Q: The target is chloroplastic translation initiation factor IF-1 from Lamiales: MTEQKWIHEGLITESLPNGMFRVQLDNGDVVLGYISGKIRRSFIRILPGDKVKIEGSRYDSTRGRIIYRLPKKDSKDSKKDSKDSKKDSKD

The starting minibinder is: GLPEIEVEITDEKMRLIIEVLSAAGNEMFDMAYFFYKGDMREARRKGSPEKIREAKQHFIDVLNMILNVLRRNEPALFRRVMRRIGQ

The predicted pose of the binder on its target:
Amino acid sequence: MTEQKWIHEGLITESLPNGMFRVQLDNGDVVLGYISGKIRRSFIRILPGDKVKIEGSRYDSTRGRIIYRLPKKDSKDSKKDSKDSKKDSKD
Amino acid sequence: GLPEIEVEITDEKMRLIIEVLSAAGNEMFDMAYFFYKGDMREARRKGSPEKIREAKQHFIDVLNMILNVLRRNEPALFRRVMRRIGQ
């Protein structure tokens, strides 16, 4: 039932002028990715240094769709200084 | 920056955009269309009208992103698409 696709975690290393991103995968490979419609609709900004999940196909392993922005510990530490009112009171 | 545009993309306009961008060979569109076809096939296999609408909406969101990139980077192609869909 599953399409022949791969999913990896990766690090955004560059934002490209054509709206795509260079992503260094956790397996060491570098691929180009575009932002999924779900991310775009949510106005989530993807920047160099962000960690993401990216999905690709076996048909072209050098390209993929960025499907999720992962939380970063550095971002979390920065958020600790400015906003912490809801984090402890939630699951 | 410039405010982004958002086009109301109906089913008919979607078909026309696919026609133009497939012929042009745009890289981001080719990737997005590949994933859209896979998403749609999976949604239809599950028999879920909600998943079908969701896959279509996510593709529409990407098409609008592509249109904004084209408007900035490939204005001739952007104009061809807009003309084809009556905008």

Every structure and binding outcome here is a computed prediction, and nothing is measured.

Does a mutant binder with E to I at position 27, F to Y at position 35 and R to D at position 41 bind any differently?

A: Yes, it is predicted to bind far more weakly. In the starting design, our baseline, these helix 2 residues all reach the target: E27 pairs with its R63, R41 pairs with its E3, and F35 lies across its strands. The mutant cannot be placed reliably. Losing the salt bridges may matter, but no single swap can be blamed.

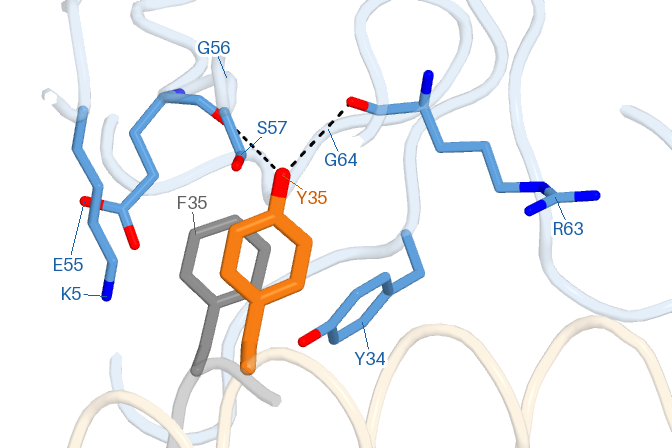
F to Y at binder position 35, with the old side chain gray, the new one orange and target residues, including Y34, E55 and G64, blue. Throughout, dashed lines are the polar contacts of just the one model drawn; a bond that most other predictions lack is treated as absent in the text.

Q: Does M to R at position 28 hurt or help?

A: It hurts predicted binding badly. M28, in helix 2, rests against the target's G19, M20 and Y34. No dependable binding arrangement emerges with arginine, probably because this largely nonpolar patch cannot compensate for burying a charge.

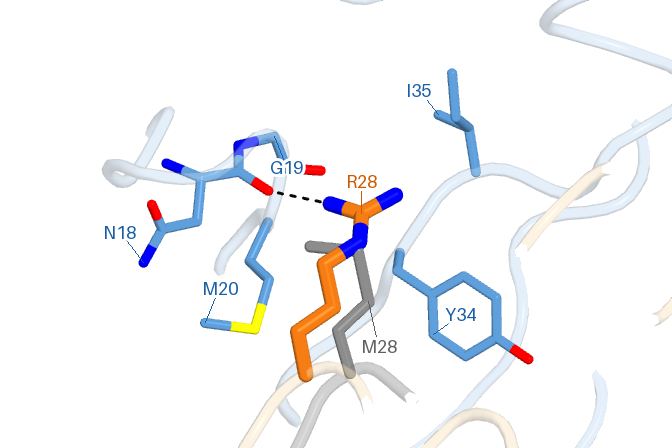
M to R at binder position 28, near target G19, M20 and Y34.

Q: What comes of V to M at position 62?

A: Decline, and a large predicted one. V62 touches the target's Y34 from helix 3. With methionine the binder's placement becomes uncertain, which suggests that the longer side chain lacks room.

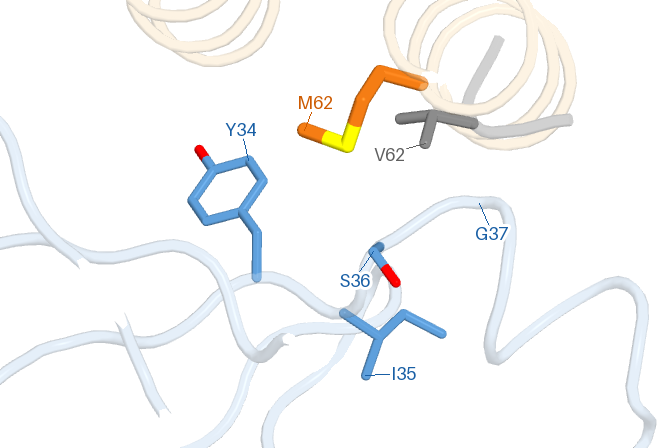
V to M at binder position 62, beside target Y34, I35 and S36.

Q: Do E to D at position 4, M to K at position 28 and D to E at position 61 together affect binding?

A: Yes, they are expected to weaken it. The baseline's E4, in a loop, and D61, in helix 3, form salt bridges with target R40 and R41 respectively. The swaps change the reach of both acids and again put a charge at position 28. Without a trustworthy complex or separate mutants, their effects cannot be untangled.

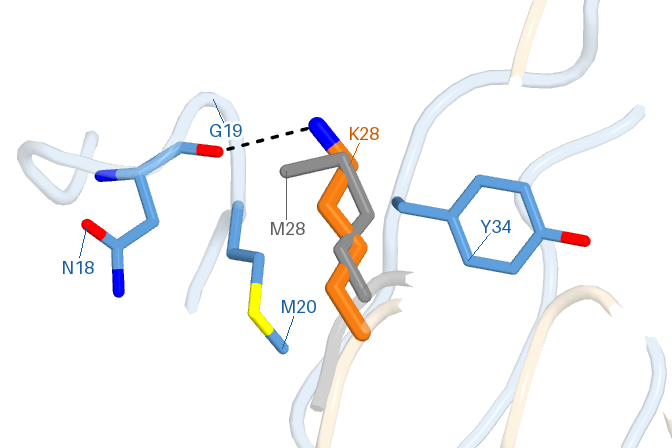
M to K at binder position 28, near target G19, M20 and Y34.

Q: Say whether F to E at position 35 hurts or helps.

A: It hurts severely in the prediction. F35 covers the target's Y34, E55, G56, G64 and R65, while the mutant finds no convincing fit. Glutamate gives up the broad ring and might also be repelled by target E55.

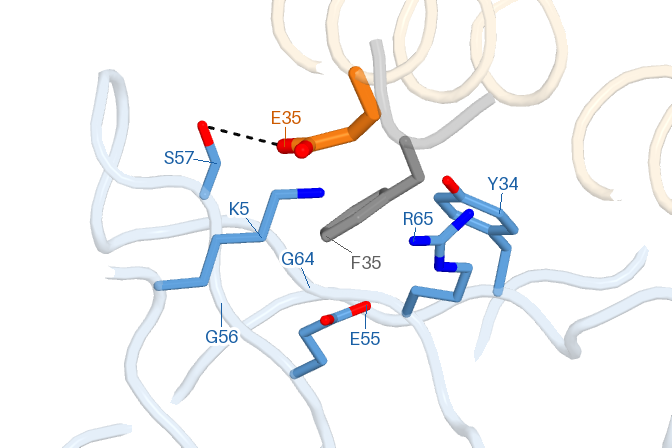
F to E at binder position 35, among target Y34, E55 and R65.

Q: Briefly, what is the consequence of A to I at position 32?

A: Essentially none is predicted, so the baseline keeps alanine. Either residue touches target Y34 from helix 2. With isoleucine, binder H58 gains contact with target R41, but binder M28 loses target G19 and Y34, and binder N73 loses its hydrogen bond to the backbone of target P17. The extra bulk seems to be absorbed by rearrangement.

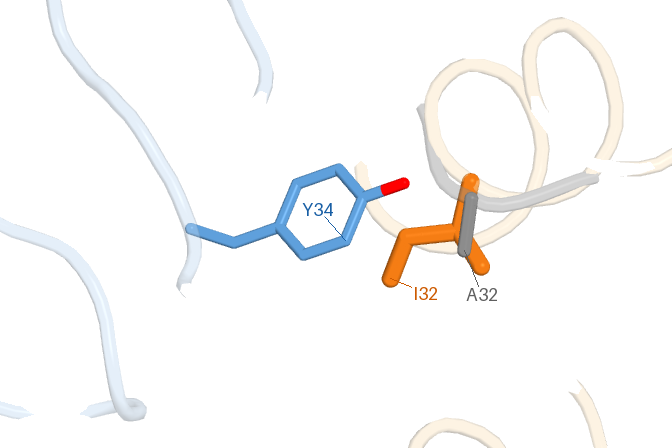
A to I at binder position 32, next to target Y34.

Q: Does F to L at position 34 do anything at all?

A: Yes, it strengthens modelled binding, and this mutant becomes the baseline. In helix 2, F34 touches target S57, whereas L34 meets target Y59 and the binder's F35 picks up S57. The smaller hydrophobic residue may let the neighbouring ring settle more fully.

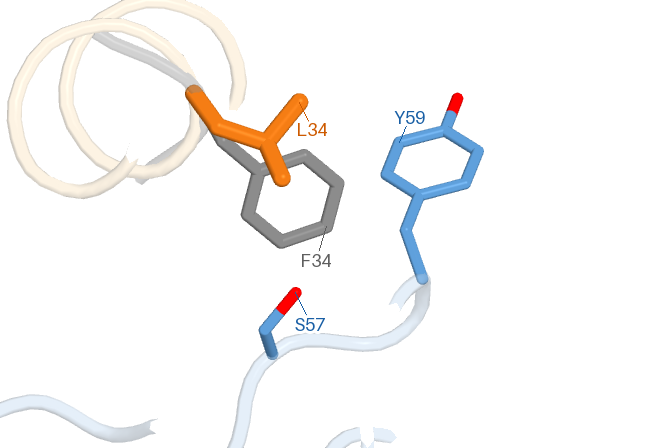
F to L at binder position 34, with target S57 and Y59.

Q: Is M to F at position 28 a help or a hindrance?

A: A predicted help, and it joins L34 in the baseline. Phenylalanine meets the same target residues as methionine: G19, M20 and Y34. The partners alone therefore don't explain the gain, though a flat, rigid ring may cover this patch more snugly than a flexible chain.

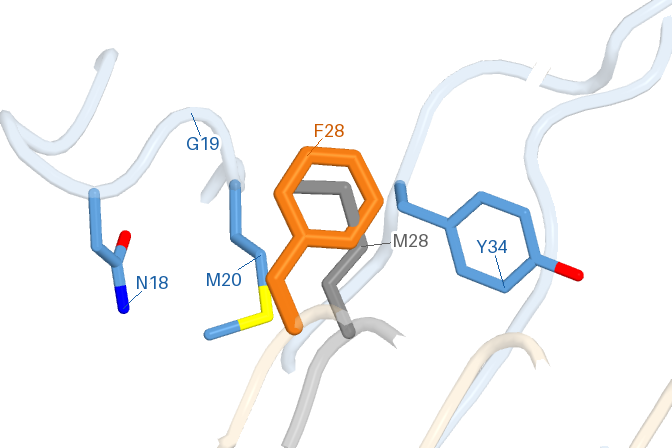
M to F at binder position 28, near target G19, M20 and Y34.

Q: How would you sum up A to F at position 32?

A: A steep decline in computed binding. A32 sits against target Y34, and with phenylalanine there is no reliable complex. Since isoleucine is tolerated in the earlier baseline, the space probably accepts some growth but not a whole ring.

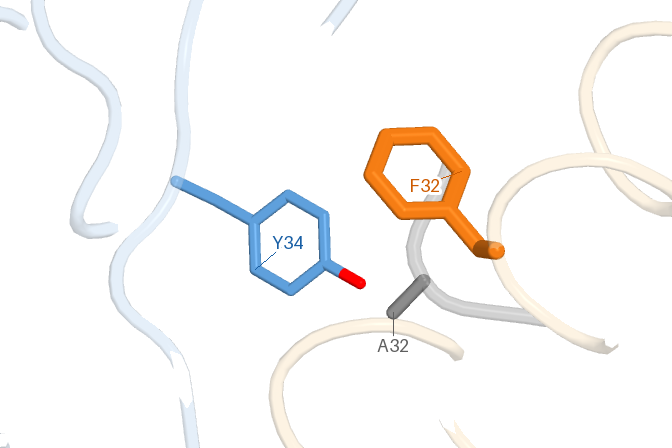
A to F at binder position 32, next to target Y34.

Q: Does F to H at position 35 change binding?

A: Yes, the prediction is weaker binding. Histidine keeps contact with target Y34, G64 and R65 and adds a hydrogen bond to that tyrosine, but lets go of target E55 and G56. The bond apparently fails to repay the coverage lost with a smaller, more polar ring.

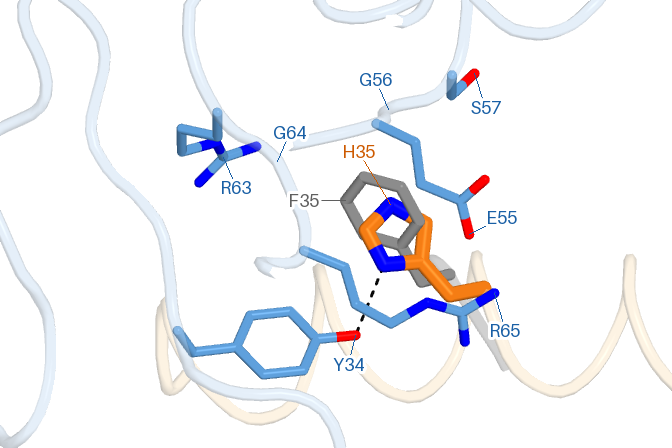
F to H at binder position 35, among target Y34, G64 and R65.

Q: Does M to Y at position 65 help or hurt?

A: It hurts modelled binding. M65, in helix 3, leans on target I35 and R40, and so does tyrosine. Those unchanged partners offer no explanation, although a bulky ring could be awkward to fit between the helix and the target.

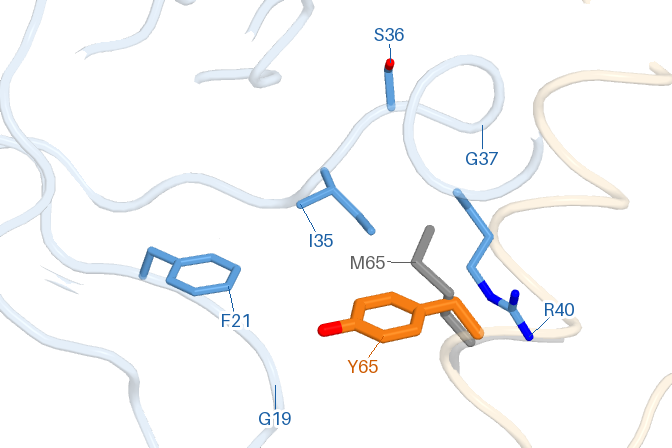
M to Y at binder position 65, near target I35 and R40.

Q: What is your short verdict on M to G at position 65?

A: Improvement, by prediction, so G65 enters the baseline. Glycine gives up the contact with target I35 and only grazes target R40, while binder V62 gains target S36. Glycine usually destabilizes a helix, but here removing the side chain may let helix 3 sit more comfortably, which also fits the tyrosine result.

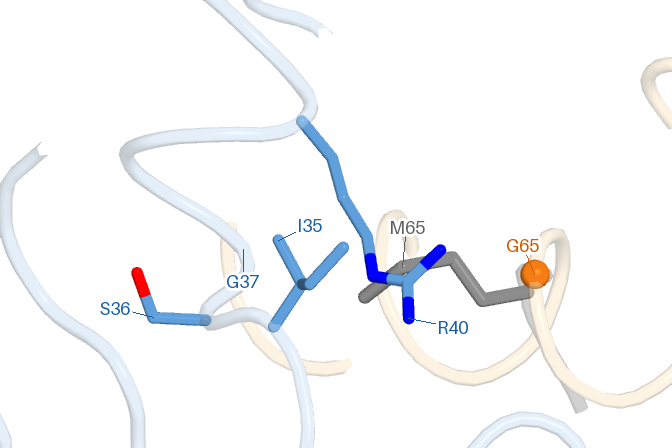
M to G at binder position 65, near target I35, S36 and R40.

Q: Does M to Y at position 31 make any difference?

A: Yes, it greatly weakens predicted binding. M31 reaches from helix 2 to target M20, Y34, R63 and G64, and tyrosine trades G64 for L32. Binder E27 gains a hydrogen bond to target N18 but loses its salt bridge with target R63, and binder V62 parts from target S36. The ring seems to disturb a fit that flexible methionine allows.

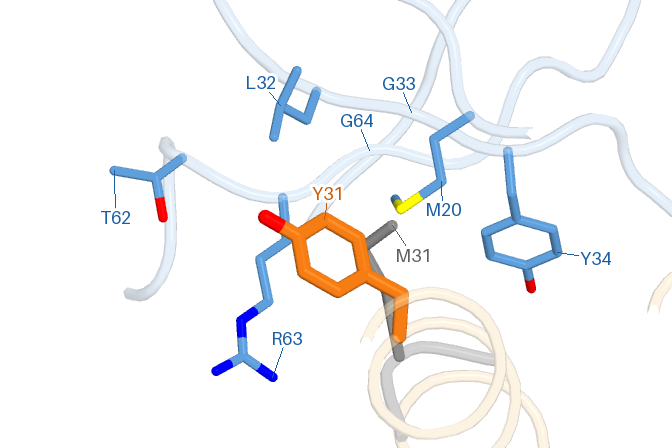
M to Y at binder position 31, among target M20, L32, Y34 and R63.

Q: Say whether F to M at position 35 helps or hurts.

A: It is expected to hurt a great deal. The baseline's ring spans the target's strands around Y34, G56 and G64, whereas the mutant has no well-defined placement. Methionine is also hydrophobic, so the ring's shape is probably what matters.

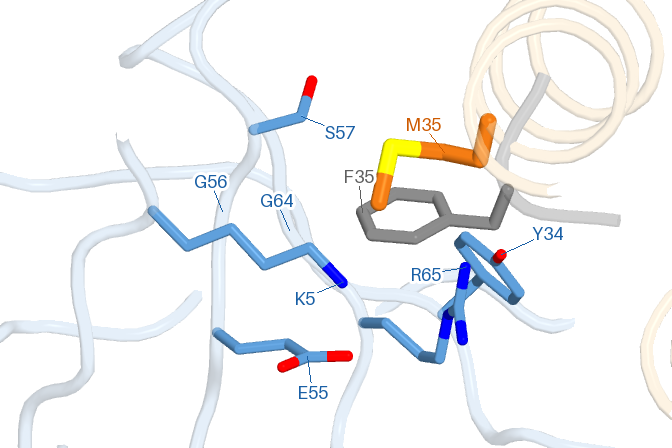
F to M at binder position 35, among target Y34, G56 and G64.

Q: What follows from combining K to R at position 37, G to K at position 38 and H to E at position 58?

A: Improvement in predicted binding, and all three swaps pass into the baseline. In helix 2, position 37 makes no lasting target contact before or after, while position 38 goes from none to a salt bridge with target E55. In helix 3, H58 simply touches target G37 and K38. E58 hydrogen bonds to their backbone, nestles against target S36 and G37, and forms a salt bridge with target R65. A carboxylate suits both backbone NH groups and arginine, but this mutant doesn't isolate any swap's contribution.

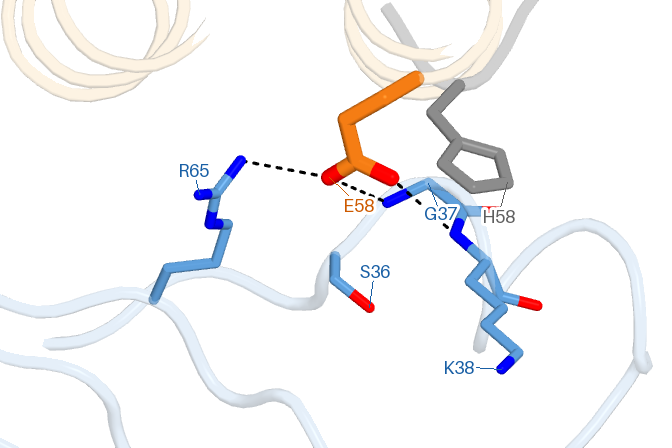
H to E at binder position 58, with target S36, G37, K38 and R65.

Q: Does D to A at position 61 do anything to binding?

A: Not really: it is predicted to be about neutral, and the baseline keeps D61. Aspartate touches target G37 and forms a salt bridge with target R41. Alanine touches both without the charge pairing, so that bridge seems to add little.

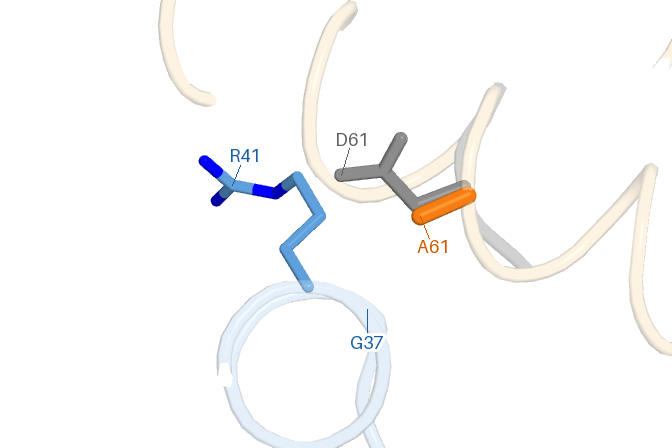
D to A at binder position 61, beside target G37 and R41.

Q: Does E to L at position 58 hurt or help?

A: It hurts computed binding sharply, leaving no credible bound arrangement. Leucine's side chain can neither accept hydrogen bonds from the backbone of target G37 and K38 nor pair with target R65. That suggests glutamate's polar contacts matter in this baseline.

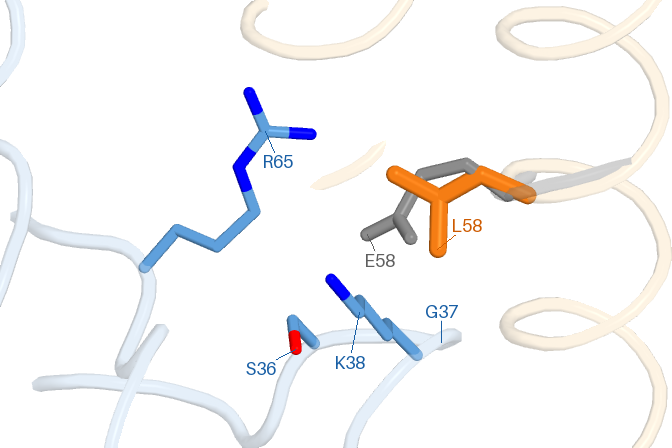
E to L at binder position 58, with the mutant laid onto the earlier design's pose beside target S36, G37, K38 and R65.

Q: Which design comes out best overall?

A: The one carrying F28, L34, R37, K38, E58 and G65, which has a confidently modelled interface and is predicted to bind far better than the start: GLPEIEVEITDEKMRLIIEVLSAAGNEFFDMAYLFYRKDMREARRKGSPEKIREAKQEFIDVLNGILNVLRRNEPALFRRVMRRIGQ

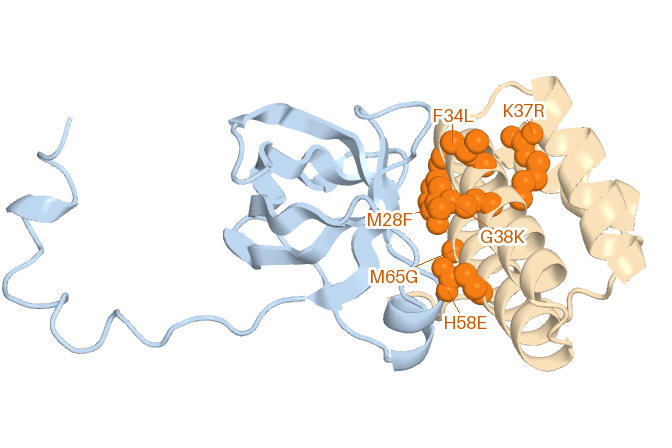
The whole final complex, with the target pale blue, the binder pale orange and side chains that differ from the start as orange spheres.

Q: What does this target want from a binder?

A: The predictions favor a closely fitted hydrophobic cluster around target Y34: phenylalanine at binder positions 28 and 35, flexible methionine at 31, a modest side chain at 32 and compact valine at 62. Nearby, they prefer less bulk, with leucine at 34 and glycine at 65, although neither is a steady contact in the final complex.

Around that core, they favor glutamate at 58, facing the target's backbone at G37 and K38 and its R65. The best design also pairs binder E27 with target R63, binder K38 with target E55 and binder D39 with target R65, though none of these pairs is tested alone. The charge at binder position 61 appears optional.

They argue against a positive charge at binder position 28, aromatic rings at 31, 32 or 65, methionine at 62, leucine at 58, and giving up the phenylalanine at 35.